# Designing a Small Helical Binder for an OTU Domain Protein

The target is an OTU domain-containing protein from the rust fungus Puccinia sorghi, and the sequence here may be one domain of it. OTU proteins are best known as enzymes that remove ubiquitin from other proteins. Every structure and every outcome below comes from computation; nothing has been measured at the bench.

Target sequence: MIPPIHIPKFHKFAIEQGALIKQLPEFIKLHVKMVIDVKADGHCRYRVVAHALGRGEESYMEIRKQLHAEINKQREFYCKENTFAKIDQTLASIYPTPSEPVGTKHWMSMPSMGEAMANAFESPVFYFSPSHSQSCFPHFCWPKESPAIYIVFLPKTHHFVYLMIMKGPYEFPTPRYLNNWEKSANKEALGPNYTPQTSRRPTIERNVTFNKPQISDHVIYASNFNLCENDKIS

Starting binder sequence: NEDVEVSQEMQRRRAVFLGKGLAKSAKVKDTAKVVRKVRKAAEDIINDGEIETVEETMDKIEDAVEDIVEEAAAQ

The site is a patch on the target built from helical residues between Phe10 and His31, the strand residues Lys33, Met34 and Met164, and loops that include Lys9 and Met166 to Tyr170. It mixes greasy side chains with several lysines. The binder is a 75-residue bundle that meets it mainly through helix 1, helix 3 and the loop before helix 3. Each round substitutes residues in the current lead, and the lead changes only when a variant is predicted to do better.

## Val6 to Ile, Leu22 to Tyr, Asn47 to Gln

What happens when two helix 1 residues grow bulkier and a helix 2 amide gains length?

Result: the variant is far less likely to bind, by the model, and the starting design remains the current lead. In that lead, Val6 sits against the target's Gly18, Ile21 and Lys22, Leu22 rests on Pro169, and Asn47 only grazes His6 and Pro8. The variant has no reliable pose, so its new contacts cannot be read. Added bulk may fit poorly, but three substitutions arrive together and none can be singled out.

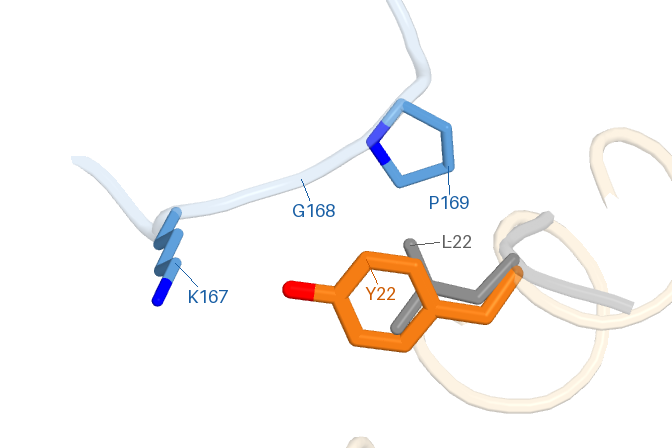
Leu22 to Tyr laid onto the earlier design's pose, with the old side chain gray, the new one orange and the target's Lys167, Gly168 and Pro169 blue. Only one of the repeated predictions is pictured each time, with dashes for its possible hydrogen bonds; some don't hold up in repeat predictions, and the text doesn't count them.

## Asp3 to Ala, Gln8 to Glu, Val54 to Thr

Can the binder give up an acid on helix 1, gain one nearby, and carry a more polar residue on helix 3?

Result: computed binding goes down by a large margin, and the lead stands. Before the change, Asp3 pairs with the target's Lys22 and lies against Ile15, Gly18 and Ala19. Val54 covers Gln17 and Met34, while Gln8 merely brushes Pro8. Again no dependable pose emerges. Alanine cannot form a salt bridge, which may contribute, though the shared round leaves the blame undivided.

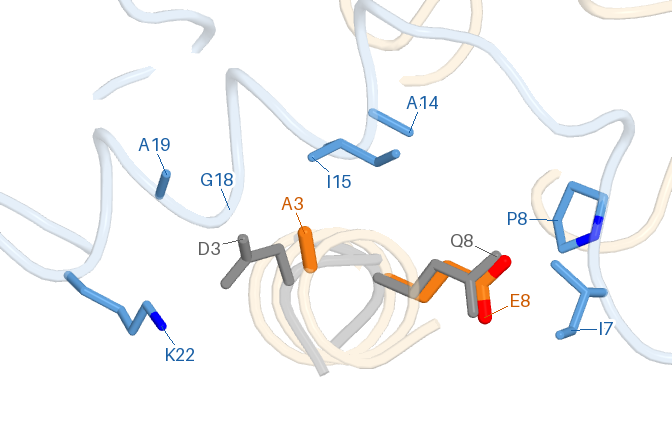
Asp3 to Ala and Gln8 to Glu laid onto the earlier design's pose, near the target's Ile7, Pro8, Ala14, Ile15, Gly18, Ala19 and Lys22.

## Arg14 to Ser

What if a long, charged side chain in the middle of helix 1 becomes a short, neutral one?

Result: this single substitution is predicted to destabilize the complex severely, so it is not kept. Arg14's side chain hydrogen-bonds to the backbone of the target's Lys29 and Val32 and also lies along Leu30, Val32 and Met166. With serine, the model finds no pose it trusts. The likely reason is size: serine is too short to replace so many contacts.

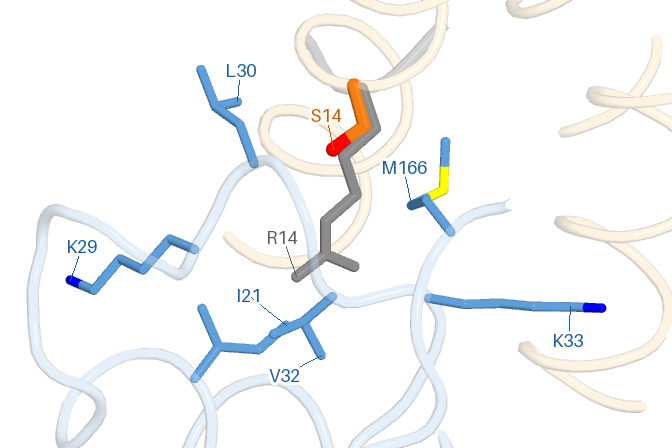
Arg14 to Ser laid onto the earlier design's pose, with the target's Ile21, Lys29, Leu30, Val32, Lys33 and Met166.

## Gln11 to Met

Does a greasy side chain serve better than a polar one at helix 1 position 11?

Result: the modelled interaction gets stronger, and Met11 joins the current lead. Gln11 has no lasting contact with the target, whereas Met11 reaches Phe10. Elsewhere, the backbone of the binder's Phe17 gains a hydrogen bond to the target's Tyr170. A hydrophobic side chain plausibly suits Phe10 better than an amide does.

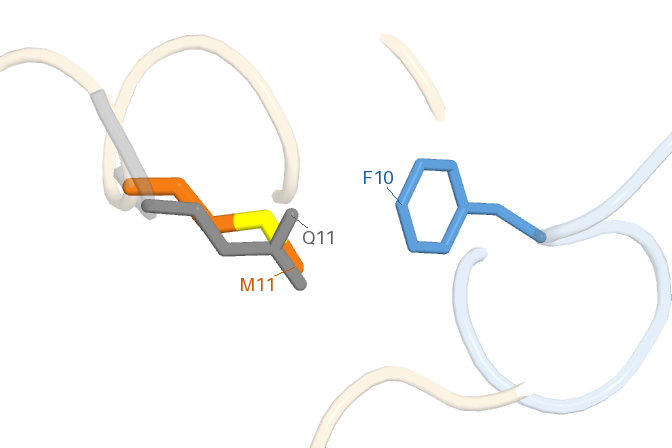
Gln11 to Met beside the target's Phe10.

## Lys27 to Gly

Can a substitution matter in the loop after helix 1, at a residue that does not touch the target?

Result: yes, by the model; the variant is more likely to bind and becomes the new lead. Neither Lys27 nor Gly27 has a steady contact with the target. Met11 even loses its hold on Phe10, which also cautions against giving that one contact all the credit for the previous round. The contacts do not explain this gain.

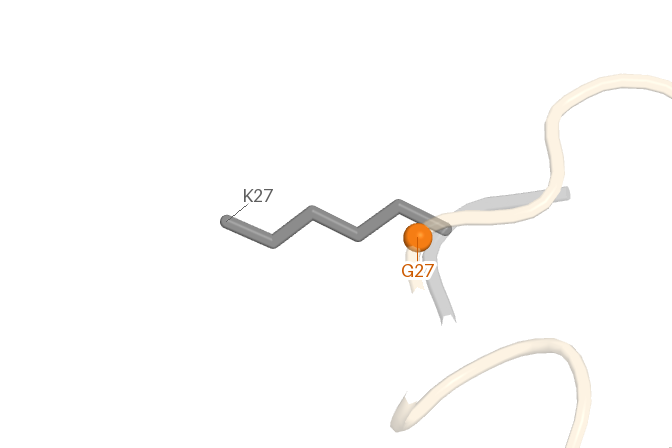
Lys27 to Gly, with no target residue close enough to be drawn.

## Gln8 to Tyr, Ser25 to Glu, Thr57 to Val

What do an aromatic ring and an acid on helix 1 do, combined with a greasier residue on helix 3?

Result: together they are predicted to stabilize the complex, and all three are carried forward. Gln8 and Thr57 only skim the target's Phe10 beforehand. Tyr8 now covers Phe10 and Ala14 and hydrogen-bonds to His11, and Val57 settles on Phe10. Glu25, like Ser25, just grazes Pro169. Ser7 gains a side-chain hydrogen bond to the backbone of Ala14, and Ile51 reaches Phe10. In exchange, Val4 leaves Ala14, Thr53 leaves Phe13, and Asp63 drops its salt bridge with Lys167. More hydrophobic cover around Phe10 may help, but the trio's shares cannot be separated.

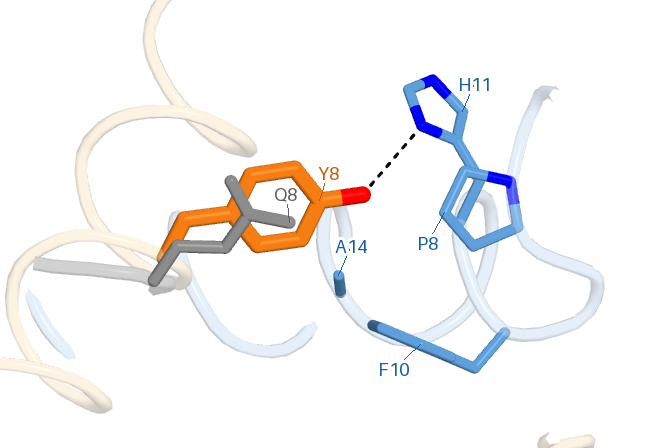
Gln8 to Tyr near the target's Pro8, Phe10, His11 and Ala14.

## Ser7 to Ala

How much does one small hydroxyl on helix 1 matter?

Result: computed binding goes down, and serine stays. Ala7 still touches the target's Ala14 but loses the side-chain hydrogen bond to its backbone. Asn1 and Asp3 also let go of Ile15, and Asp3 of Gly18. Met11 regains Phe10, Arg14 bonds to the backbone of Lys33, and Glu62 reaches Met166, yet these gains do not rescue the variant. The missing hydroxyl is a plausible cause.

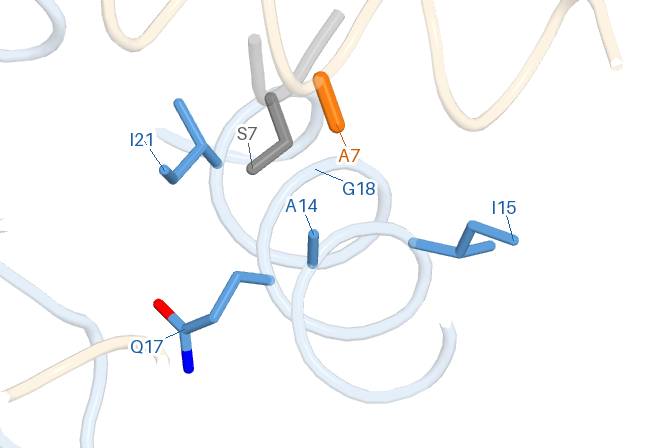
Ser7 to Ala, with the target's Ala14, Ile15, Gln17, Gly18 and Ile21.

## Ile51 to Leu

Does the loop before helix 3 care which of two similar greasy residues it carries?

Result: the model sees no real difference, and the lead keeps isoleucine. Ile51 rests on the target's Phe10, while Leu51 only skims Phe10 and Lys9. Tyr8 loses its bond to His11 and Glu52 its contact with Lys9, but Gly49 gains a backbone bond to Lys9 and Asp63 a salt bridge with Lys167. These losses and gains may roughly offset one another.

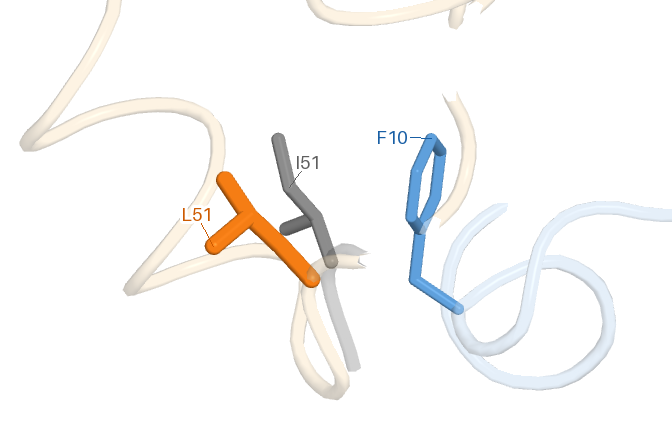
Ile51 to Leu beside the target's Phe10.

## Glu52 to Asp

If the charge stays but the side chain shortens, does this loop position notice?

Result: predicted binding is essentially unchanged, so the substitution is not adopted. Glu52 lies against the target's Lys9; Asp52 makes only light contact with Lys9, Phe10 and Phe13. The retained negative charge near a lysine may be why the change is tolerated.

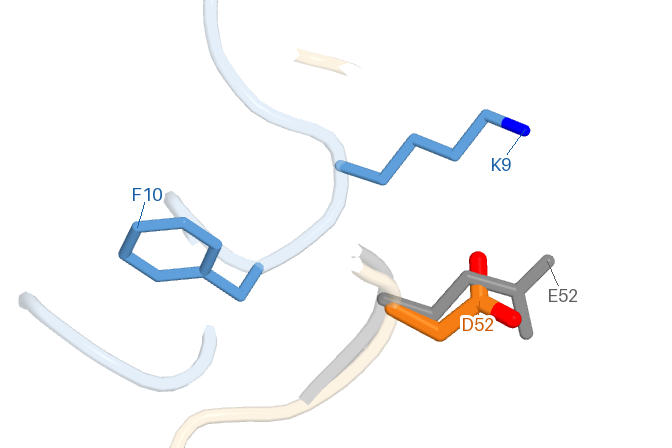
Glu52 to Asp near the target's Lys9 and Phe10.

## Ser7 to Leu, Arg13 to Phe, Leu22 to Val

Can helix 1 take more grease at two positions while a third is trimmed?

Result: the variant is much less likely to bind, by the model, and is set aside. Leu7 still meets the target's Ala14 but lacks serine's hydrogen bond. Phe13 only brushes Leu30, where Arg13 had a firmer contact, and Val22 keeps Pro169. Asn1 also leaves Ile15. Lost polarity at position 7 may contribute, but the combination hides each share.

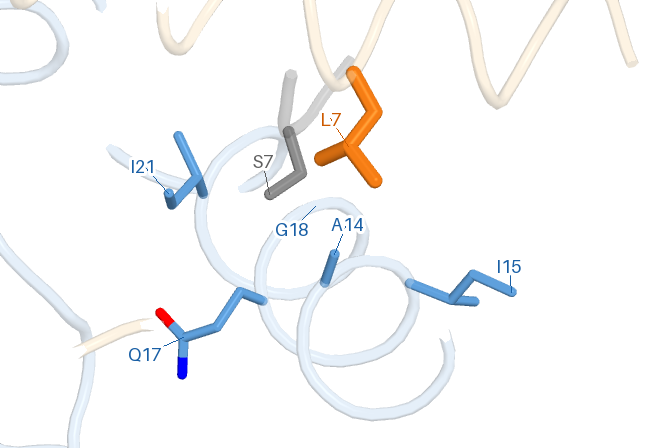
Ser7 to Leu, with the target's Ala14, Ile15, Gln17, Gly18 and Ile21.

## Phe17 to Lys

Can a flexible, charged chain stand in for an aromatic ring on helix 1?

Result: the modelled interaction gets weaker, and phenylalanine remains. Phe17 covers the target's Leu30, His31 and Tyr170, and its backbone bonds to Tyr170. Lys17 keeps Leu30 and His31 but loses both links to Tyr170. In the loop, Ile51 and Glu52 give up their packing on Phe10 and Lys9, while Gly49 and Ile51 gain backbone bonds to those same residues. A charged lysine is probably a poorer partner for greasy Leu30 than a ring is.

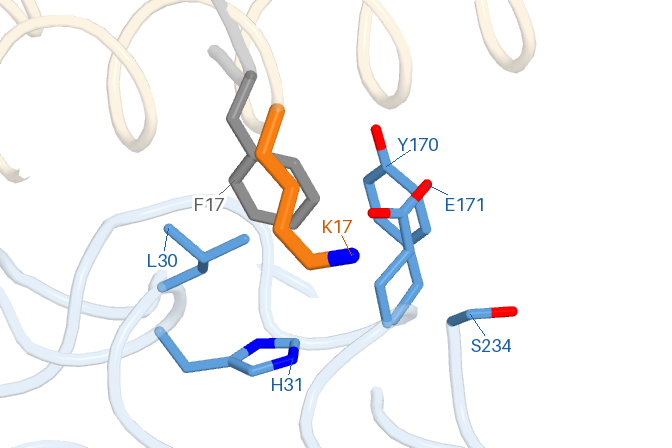
Phe17 to Lys, with the target's Leu30, His31, Tyr170, Glu171 and Ser234.

## Tyr8 to Arg

Is the aromatic ring at position 8 needed, or will a long, positive side chain do?

Result: computed binding holds level, and the lead is not replaced. Tyr8's contacts with the target's Phe10, Ala14 and His11 shrink to a light touch on Pro8 and Phe10. Ser7 loses its bond to Ala14 as well, so that bond alone may not account for the earlier alanine result. New backbone bonds from Gly49 to Lys9 and Ile51 to Phe10, plus an Asp63 salt bridge with Lys167, may compensate.

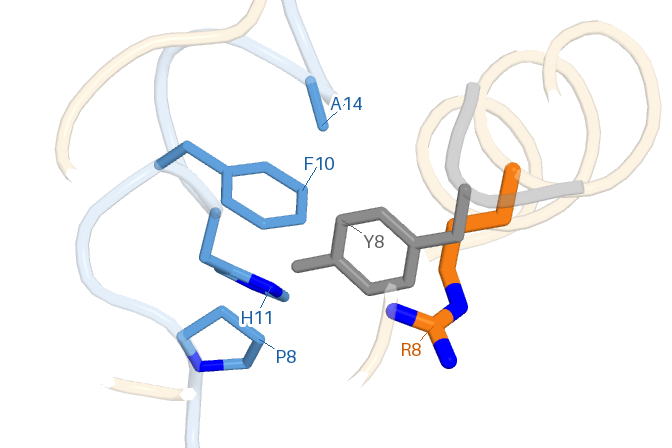
Tyr8 to Arg near the target's Pro8, Phe10, His11 and Ala14.

## Val6 to Ala

What does trimming a mid-sized greasy residue on helix 1 cost, if anything?

Result: the variant is less likely to bind, by the model, and valine is retained. Val6 touches the target's Gly18, Ile21 and Lys22; Ala6 holds none of them steadily. Asn1 and Asp3 also lose Ile15, and Asp3 loses Gly18. New contacts from Met11 to Phe10, Arg14 to the backbone of Lys33, and Glu25 to Pro169 do not make up the difference. Alanine is probably too small here.

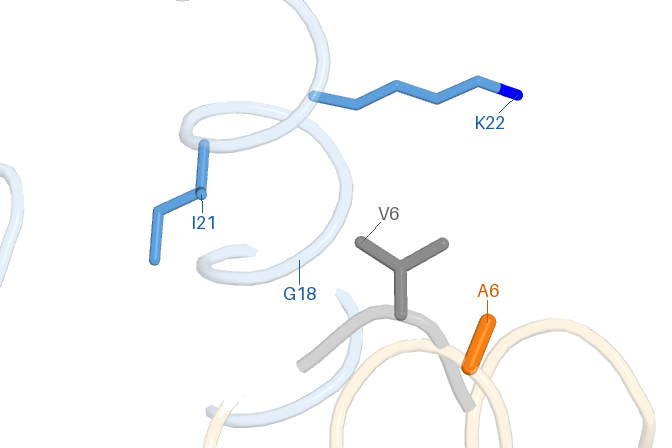
Val6 to Ala, with the target's Gly18, Ile21 and Lys22.

## Lys20 to Tyr

Can a new aromatic ring on helix 1 find extra surface to hold?

Result: it finds some, yet the predicted strength does not move, and the lead stays put. Lys20 just grazes the target's Tyr170, while Tyr20 reaches Tyr221 and Phe225. Asp63 also regains its salt bridge with Lys167. Why these added contacts bring no computed benefit is not clear from the interface.

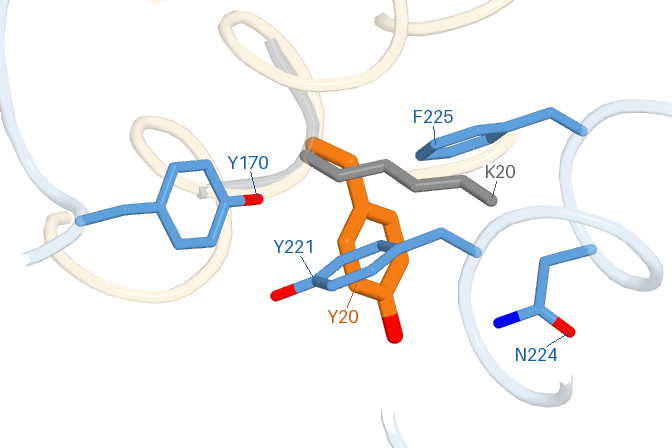
Lys20 to Tyr, with the old binder laid onto the new pose, near the target's Tyr170, Tyr221, Asn224 and Phe225.

## Lys20 to Val, Glu52 to Gln, Glu55 to Lys

What if one positive charge goes, one acid is neutralized and another is reversed?

Result: the model calls it even, and none of the three is adopted. Val20 still only brushes the target's Tyr170, and Gln52 stays against Lys9. Lys55 keeps Met164 but loses Met34. Asp63 gains its salt bridge with Lys167, which may offset that loss.

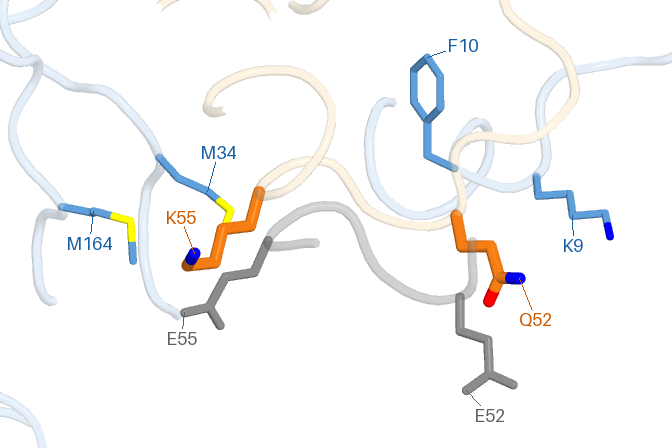
Glu55 to Lys and Glu52 to Gln, with the target's Lys9, Phe10, Met34 and Met164.

## Ser7 to Val

Does a branched, greasy side chain suit position 7?

Result: this lone substitution is predicted to weaken binding greatly, and serine stays in the lead. Val7 touches the target's Ala14 without the hydrogen bond to its backbone. Asn1 and Asp3 lose Ile15, and Asp3 loses Gly18, despite new contacts from Met11 to Phe10, Glu25 to Pro169 and Glu62 to Met166. Valine's lack of a polar group, as with alanine, is a plausible part of the reason.

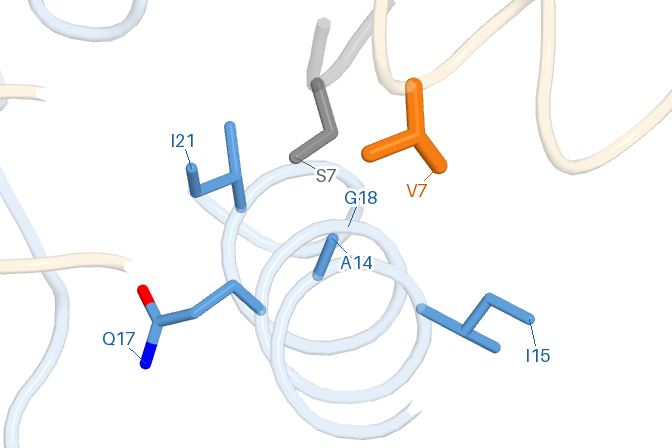
Ser7 to Val, with the target's Ala14, Ile15, Gln17, Gly18 and Ile21.

## Glu5 to Asp, Gly21 to Ala, Glu25 to Arg

Can helix 1 absorb a shorter acid, an extra methyl and a reversed charge all at once?

Result: the predicted outcome is a tie, so the lead is unchanged. Position 5 has no steady target contact either way. Gly21's backbone bond to the target's Tyr170 disappears, leaving Ala21 grazing Pro169, and Arg25 merely skims Tyr170. Phe17 also loses its contacts with Tyr170, while Asp63 pairs with Lys167. That new salt bridge may balance the losses.

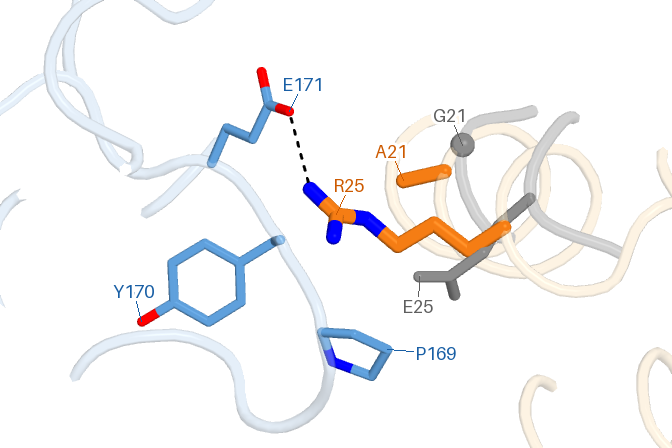
Glu25 to Arg and Gly21 to Ala, with the target's Pro169, Tyr170 and Glu171.

## The Overall Best Design

The best design is the lead carrying Gln11 to Met, Lys27 to Gly, Gln8 to Tyr, Ser25 to Glu and Thr57 to Val. It is far more likely to bind than the starting design, by the model, and its predicted interface is confident. Whether it binds in reality is unknown.

Final binder sequence: NEDVEVSYEMMRRRAVFLGKGLAKEAGVKDTAKVVRKVRKAAEDIINDGEIETVEEVMDKIEDAVEDIVEEAAAQ

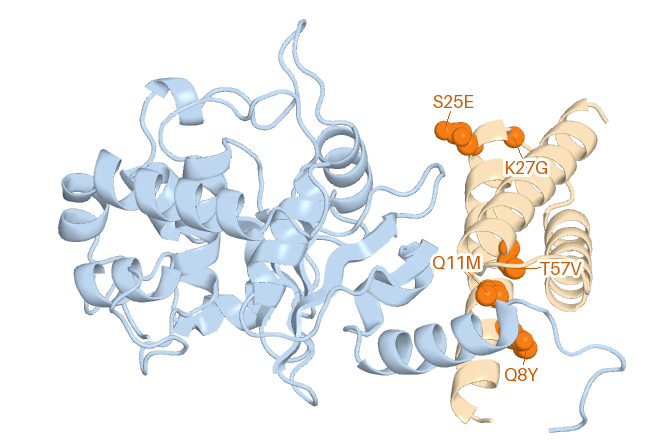
The whole final complex, with the target pale blue, the binder pale orange and the side chains that differ from the start shown as orange spheres.

## What This Target Wants from a Binder

The predictions favor a helix 1 that matches the patch residue by residue. Position 14 wants a long side chain that can both hydrogen-bond and cover greasy surface; arginine does this, and serine is far worse. Position 17 favors an aromatic ring over lysine. Position 6 favors valine over alanine, while isoleucine was tried only in a losing combination. Position 7 favors small, polar serine: alanine and valine each do worse alone, and leucine fails in company.

Around the target's Phe10, methionine at position 11 is favored over glutamine, though its contact comes and goes. Tyrosine at 8 and valine at 57 arrive in a winning trio with glutamate at 25, so their separate worth is unsettled, and arginine at 8 scores no differently from tyrosine. Glycine at 27 helps without touching the target, a reminder that contacts are not the whole story.

Acids facing the target's lysines look sensible, as with Asp3 near Lys22 and Asp59 and Glu62 near Lys33, but no round tests one of these alone. Positions 20, 51 and 52 appear forgiving. What the predictions advise against is shortening Arg14, trimming Val6, putting a charge in place of Phe17, or swapping Ser7 for a greasy residue.